Substitutions in a minibinder against UPF0102 protein Plabr_0158

The target is UPF0102 protein Plabr_0158 from Planctomycetota.

Target sequence: MAPRWLRWPFGLLRPESSTGARGEKHAARYLRRLGLKIIGRNVHNRFGELDIVACDRDSIIFVEVRTRSSTRRGTPAETIGPAKQRTLSRAALSYLKSHGLLDRPARFDVITIVWDESGQPADFKHIENAFSPGE

Starting binder: MRDAQEAVRRVVQAIVGDESSATLRRLIAEAKAASRAAERELPPEEREAFRDYMDDRFEDVEANVDQ

Co-folded model of the target and the binder:
Amino acid sequence: MAPRWLRWPFGLLRPESSTGARGEKHAARYLRRLGLKIIGRNVHNRFGELDIVACDRDSIIFVEVRTRSSTRRGTPAETIGPAKQRTLSRAALSYLKSHGLLDRPARFDVITIVWDESGQPADFKHIENAFSPGE
Amino acid sequence: MRDAQEAVRRVVQAIVGDESSATLRRLIAEAKAASRAAERELPPEEREAFRDYMDDRFEDVEANVDQ
């Protein structure tokens, strides 16, 4: 039988980092303002971690959140490479199966956040439909 | 822990299914009760992390109740 902690109601594991937690909470608030319903955050399963799980009337939307401080060069990557896409897709499909949602259309979005020196968002982008699980 | 997993599954399905606020409140209350029971069965060192994780998740789903 699998260890009990692998089967926490929303998936297990580590406490989120303070930096990741800030970005994910900001993204979740933004998604709610768009009218999306947040049904999961920091969902851990045996295949990986899903940052935010949201839904609209028809679809399940998995949101990957990427952050960077403005004191570093460059912007957060807006695209997700093939290996990461496979990992996220396996995690997403496992989530859909465990919640009885396999019959719903699903997609991945990306949110990128750049924090200024005061800790406020200096730049914010939402890339809809970056890829779909199972493609 | 299975009771908490199933109770959370019902909450998620009810949100996706656009169930009434009354239904959501009832299911969330049931999931919270199951979560507290599950917490008591965890090793002491895991309890705070589990409670914090579940409290944050319940805040997220409770925001959906009056939409």

Nothing here has been measured, and all structures and effects on binding are computed predictions.

Would changing binder valine 16 to alanine, glutamate 46 to proline and aspartate 60 to glutamate hurt binding relative to the template, meaning the best design so far?

Prediction: Yes, it should hurt, so the starting binder remains the template. Ala16 gains a backbone hydrogen bond to target Arg104 but loses valine's packing against target Cys55, Ile60 and Leu101. Glu60 keeps the salt bridge to target Arg41 while losing Arg32 and Ile38. These losses probably outweigh Pro46 settling against target Trp5.

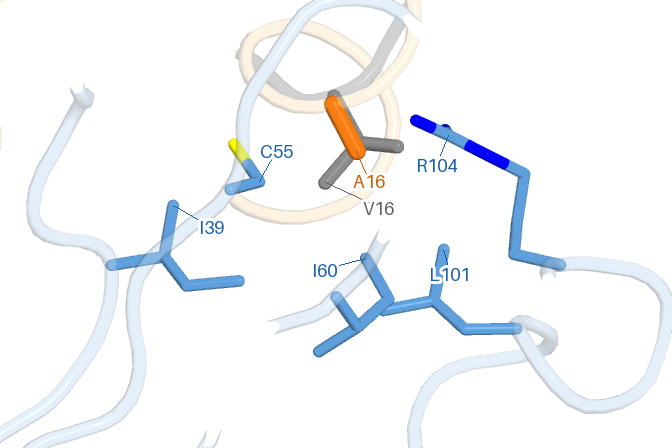
Valine 16 (gray) to alanine (orange), with target Cys55, Ile60, Leu101 and Arg104 in blue. Throughout, dashed lines are the polar contacts of just the one model drawn; some don't hold up in repeat predictions, and the text doesn't count them.

Would methionine 1 to leucine with valine 16 to methionine tighten or loosen the binder's grip?

Prediction: Loosen it greatly. Leu1 keeps target Trp8 but loses Arg4 and Pro9. Met16, in the first helix, retains valine's partners and adds target Arg104. A long, flexible side chain may suit that spot poorly, though either substitution could be responsible.

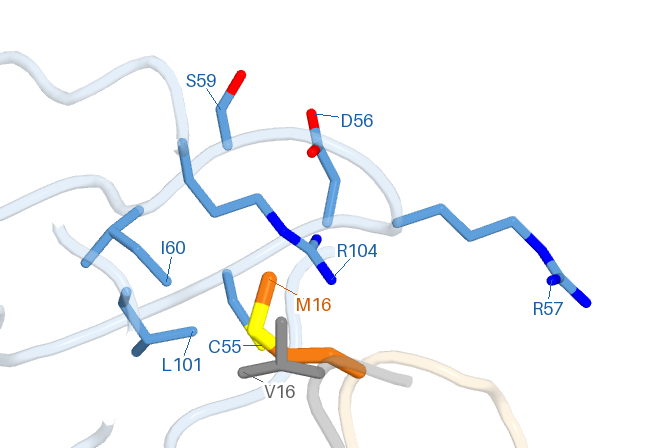
Valine 16 to methionine, with target Cys55, Ile60, Leu101 and Arg104.

Does a variant with arginine 2 to valine and aspartate 60 to glutamine bind less or more avidly than the template?

Prediction: Far less avidly. Binder position 2 has no steady contact either way. In the third helix, Asp60 forms salt bridges with target Arg32 and Arg41, whereas neutral Gln60 only grazes Arg41, making lost charge the likely cause.

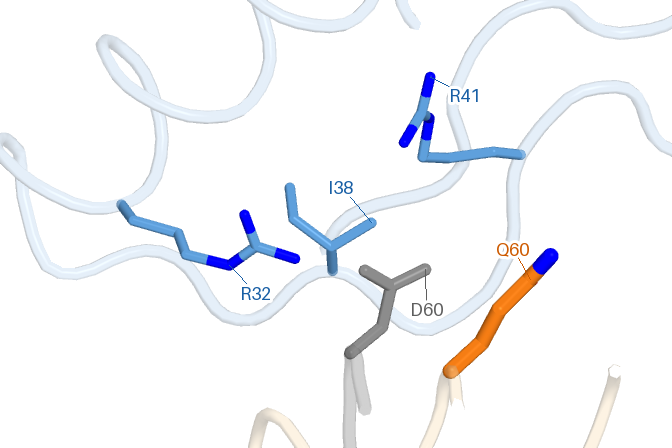
Aspartate 60 to glutamine, with target Arg32, Ile38 and Arg41.

What do tyrosine 53 to phenylalanine and glutamine 67 to arginine mean for target engagement?

Prediction: Probably no change. Lacking the hydroxyl, Phe53 loses hydrogen bonds to the target backbone at Phe10 and Gly11, but lies against Phe10 and Leu12. Terminal Arg67 rests on target Lys37 despite their like charges. Packing may offset the polar costs.

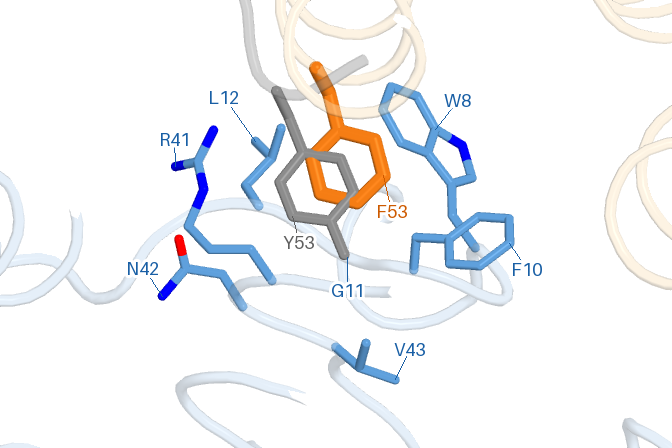
Tyrosine 53 to phenylalanine, with target Trp8, Phe10, Gly11 and Leu12.

Would alanine 49 to serine with aspartate 56 to glutamate hurt how this binder sticks?

Prediction: No, it should help, and this variant becomes the template. Ser49 gives up a faint contact with target Trp8, Glu56 preserves the salt bridge to target Arg41, and binder Val16 now reaches target Arg104. The longer acid may pair more comfortably, but neither substitution is tested alone.

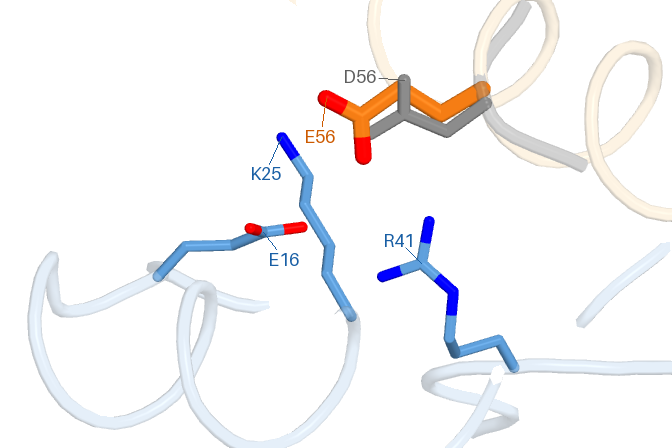
Aspartate 56 to glutamate, with target Glu16, Lys25 and Arg41.

Would valine 16 to phenylalanine, leucine 42 to tryptophan and glutamine 67 to phenylalanine tighten or loosen the grip?

Prediction: Loosen it greatly. The binder can no longer be placed reliably, so its new contacts are unknown. Bulky rings may not fit where Val16 meets the target's hydrophobic patch around Ile60, or where loop residue Leu42 meets target Trp8.

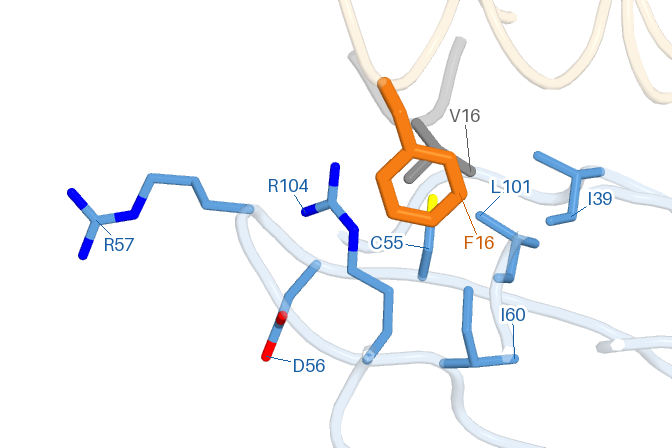
Valine 16 to phenylalanine, with target Cys55, Ile60, Leu101 and Arg104.

Does the glutamate 46 to glutamine variant bind less or more avidly than the template?

Prediction: About equally avidly. Glu46 only brushes target Trp8 and Gln46 makes no lasting contact, so the charge seems to matter little.

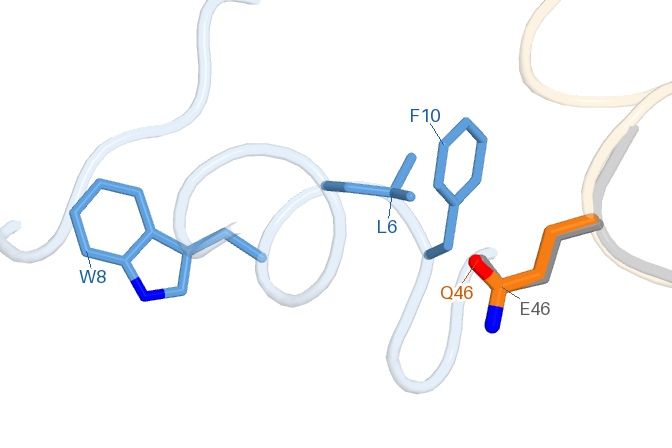
Glutamate 46 to glutamine, with target Leu6, Trp8 and Phe10.

How do glutamate 56 to aspartate and alanine 63 to isoleucine affect target engagement?

Prediction: Probably weaker engagement. The shorter Asp56 loses the salt bridge to target Arg41, while Ile63, like alanine, sits against target Arg32. The binder shifts, its Val8 leaving target Pro9 and Phe10 and its Phe50 leaving target Trp8. Either shorter reach or added bulk could drive this.

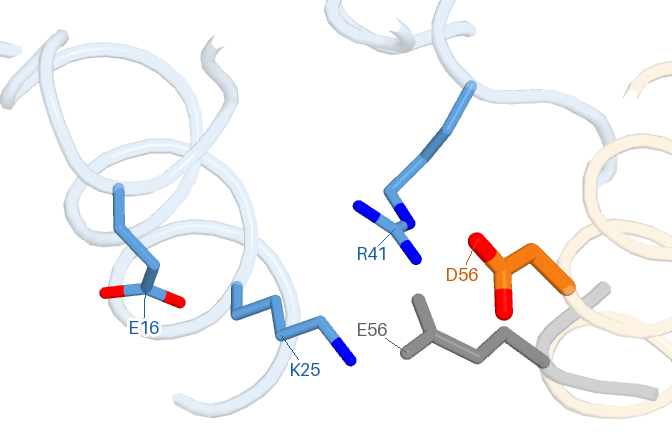
Glutamate 56 to aspartate, with target Glu16, Lys25 and Arg41.

Would aspartate 18 to glutamate, glutamate 46 to tyrosine and glutamate 56 to histidine hurt binding?

Prediction: Yes, it is expected to hurt. Glu18, in a binder loop, loses the salt bridge to target Lys37, and His56 loses that to target Arg41. Tyr46 finds new packing against target Ala2, Pro3 and Leu6, apparently too little to compensate.

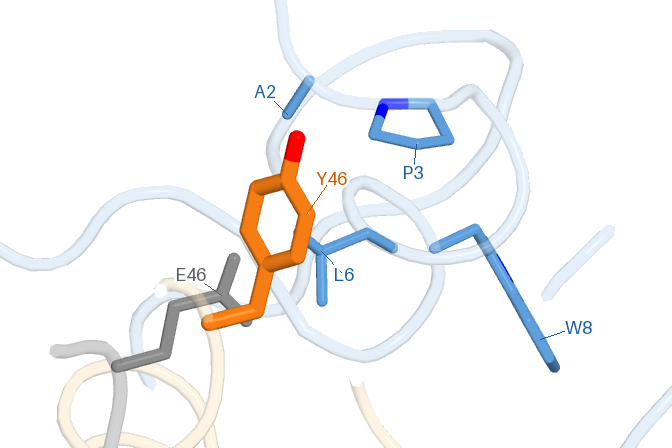
Glutamate 46 to tyrosine, with target Ala2, Pro3, Leu6 and Trp8.

Would valine 61 to tryptophan tighten or loosen the grip?

Prediction: Tighten it, and Trp61 joins the template. From the third helix, valine scarcely reaches target Ile38 and Ile39. Tryptophan packs against Ile39 and hydrogen-bonds to its backbone. A broad ring with an NH donor seems to suit this strand, even though some binder contacts with target Pro9 and Phe10 disappear.

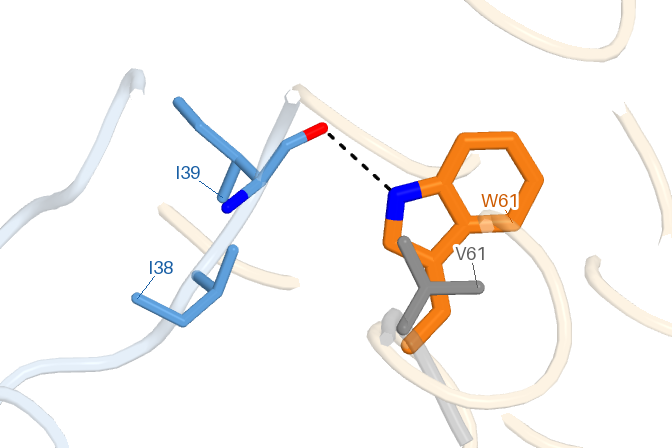
Valine 61 to tryptophan, with target Ile38 and Ile39.

On this new template, does glutamate 46 to glutamine make binding less or more avid?

Prediction: About equally avid. Glu46 has no steady partner here, and Gln46 merely skims target Trp5 and Leu6, consistent with a peripheral position.

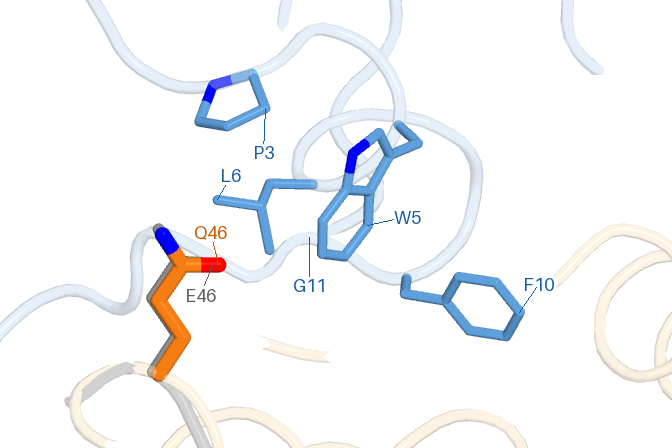
Glutamate 46 to glutamine, with target Pro3, Trp5 and Leu6.

What follows for target engagement from arginine 9 to methionine, methionine 54 to glutamate and glutamate 56 to aspartate?

Prediction: Probably no change. Met9 leans on target His99 as arginine does, and binder position 54 stays free of steady contact. Glu56 only grazes target Arg41 in this template, which may explain why shortening it is now tolerated.

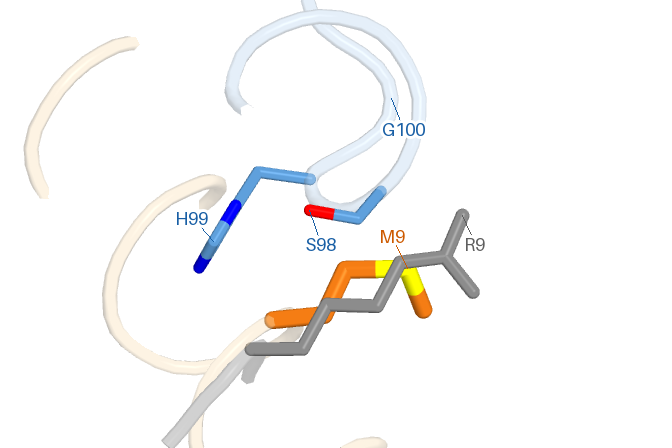
Arginine 9 to methionine, with target Ser98, His99 and Gly100.

Would valine 16 to threonine, phenylalanine 50 to lysine and arginine 57 to lysine hurt how the binder sticks?

Prediction: Yes, it should hurt. Thr16 brings a hydroxyl into the hydrophobic patch and loses target Ile60, though it gains a backbone hydrogen bond to Arg104. Lys50 loses target Trp5, and Lys57 loses target Arg41. Reduced packing is a plausible shared cause.

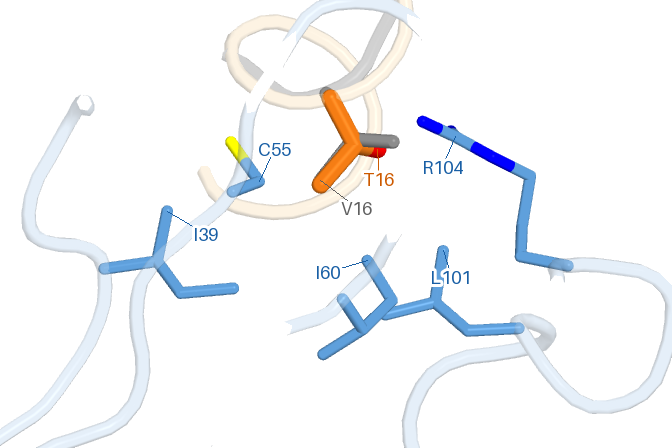
Valine 16 to threonine, with target Ile39, Cys55, Ile60, Leu101 and Arg104.

Would arginine 9 to lysine, isoleucine 15 to threonine and alanine 33 to valine tighten or loosen the grip?

Prediction: Tighten it, and all three enter the template. Lys9 keeps target His99, Thr15 keeps target Lys37 and Ile39, and position 33, in the binder's second helix, stays off the interface. The gain may be indirect, since binder Asp60 and Asn64 add hydrogen bonds to target Arg32, and binder Gln67 bonds to the backbone of target Leu36. No single substitution can be credited.

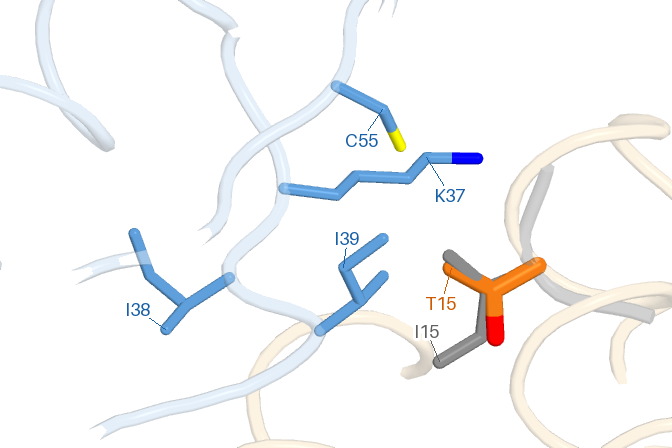
Isoleucine 15 to threonine, with target Lys37, Ile38, Ile39 and Cys55.

Does a variant with lysine 9 to arginine and asparagine 64 to tyrosine bind less or more avidly?

Prediction: Far less avidly. Tyr64 keeps target Lys37 and Ile38 but loses the hydrogen bond to Arg32, and the recently gained bonds from binder Asp60 and Gln67 vanish too. Arg9 retains target His99 and adds a bond to the backbone of Ser98, so the bulky tyrosine is the likelier cause.

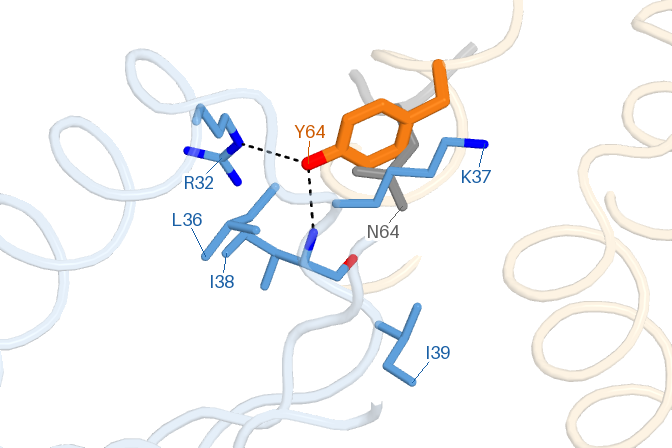
Asparagine 64 to tyrosine, with target Arg32, Leu36, Lys37 and Ile38.

What does valine 12 to isoleucine mean for target engagement?

Prediction: Probably no change. Both branched side chains reach from the first helix to target Ile39 and His99, and the extra carbon finds no new partner.

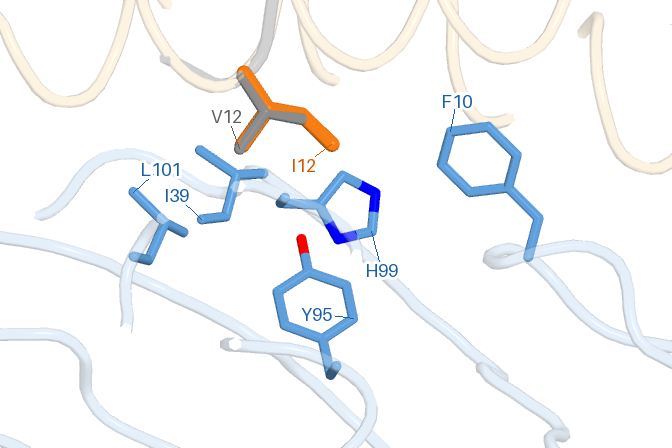
Valine 12 to isoleucine, with target Ile39, Tyr95 and His99.

Would lysine 9 to alanine with phenylalanine 50 to valine hurt binding?

Prediction: No, likely no real effect. Ala9 still meets target His99, and Val50 keeps target Trp8 while trading Trp5 for Leu13. Binder Asp60 loses its salt bridge to target Arg32, perhaps balanced by new packing of binder Gln13 and Ala38 against target His99 and Trp8, respectively.

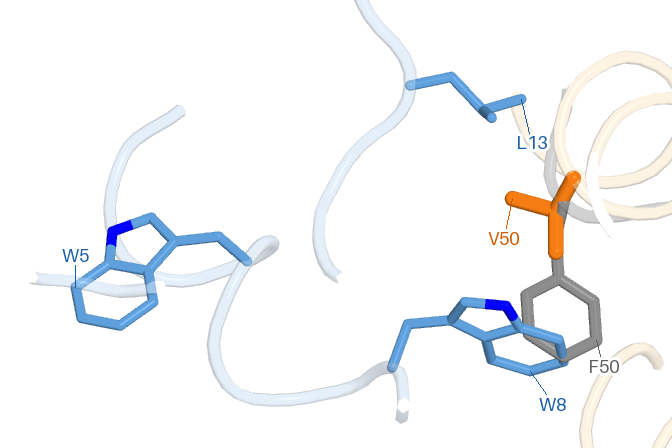
Phenylalanine 50 to valine, with target Trp5, Trp8 and Leu13.

The best design overall carries Lys9, Thr15, Val33, Ser49, Glu56 and Trp61. It is predicted to bind far better than the starting binder, with a confidently modelled interface.

Final binder: MRDAQEAVKRVVQATVGDESSATLRRLIAEAKVASRAAERELPPEERESFRDYMDERFEDWEANVDQ

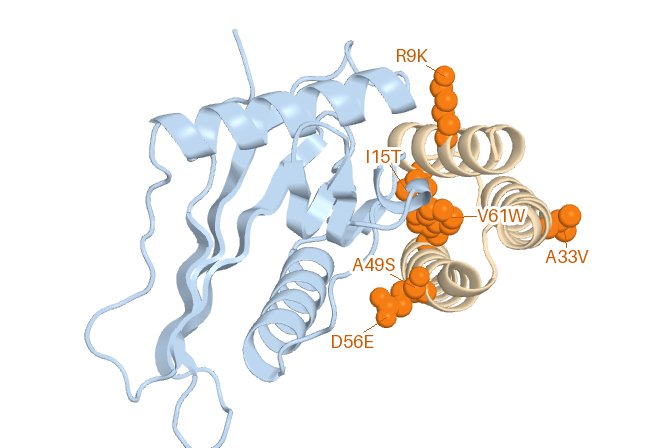
The final complex, with the target pale blue, the binder pale orange and the substituted side chains as orange spheres.

Against this target, the predictions favor compact, branched hydrophobic side chains on the binder's first helix: valine or isoleucine at 12, and valine at 16 facing target Cys55, Ile60 and Leu101. Nearby, they favor keeping Asp18 paired with target Lys37. On the third helix, they favor Asp60 between target Arg32 and Arg41, Trp61 against target Ile39, and small, polar Asn64 bonding to target Arg32 and Ile38. Nonpolar packing from binder position 50 and an aromatic ring at 53 appear to suit the target's aromatic amino-terminal segment.

Binder position 9 tolerates varied side chains, position 46 does not need its charge, and glutamate at 56 seems useful mainly when it bridges to target Arg41. The predictions argue against shrinking, enlarging or adding polarity to Val16, replacing Asp60 with glutamate or glutamine, and putting a large ring at 64, although each of these is tested only alongside other substitutions.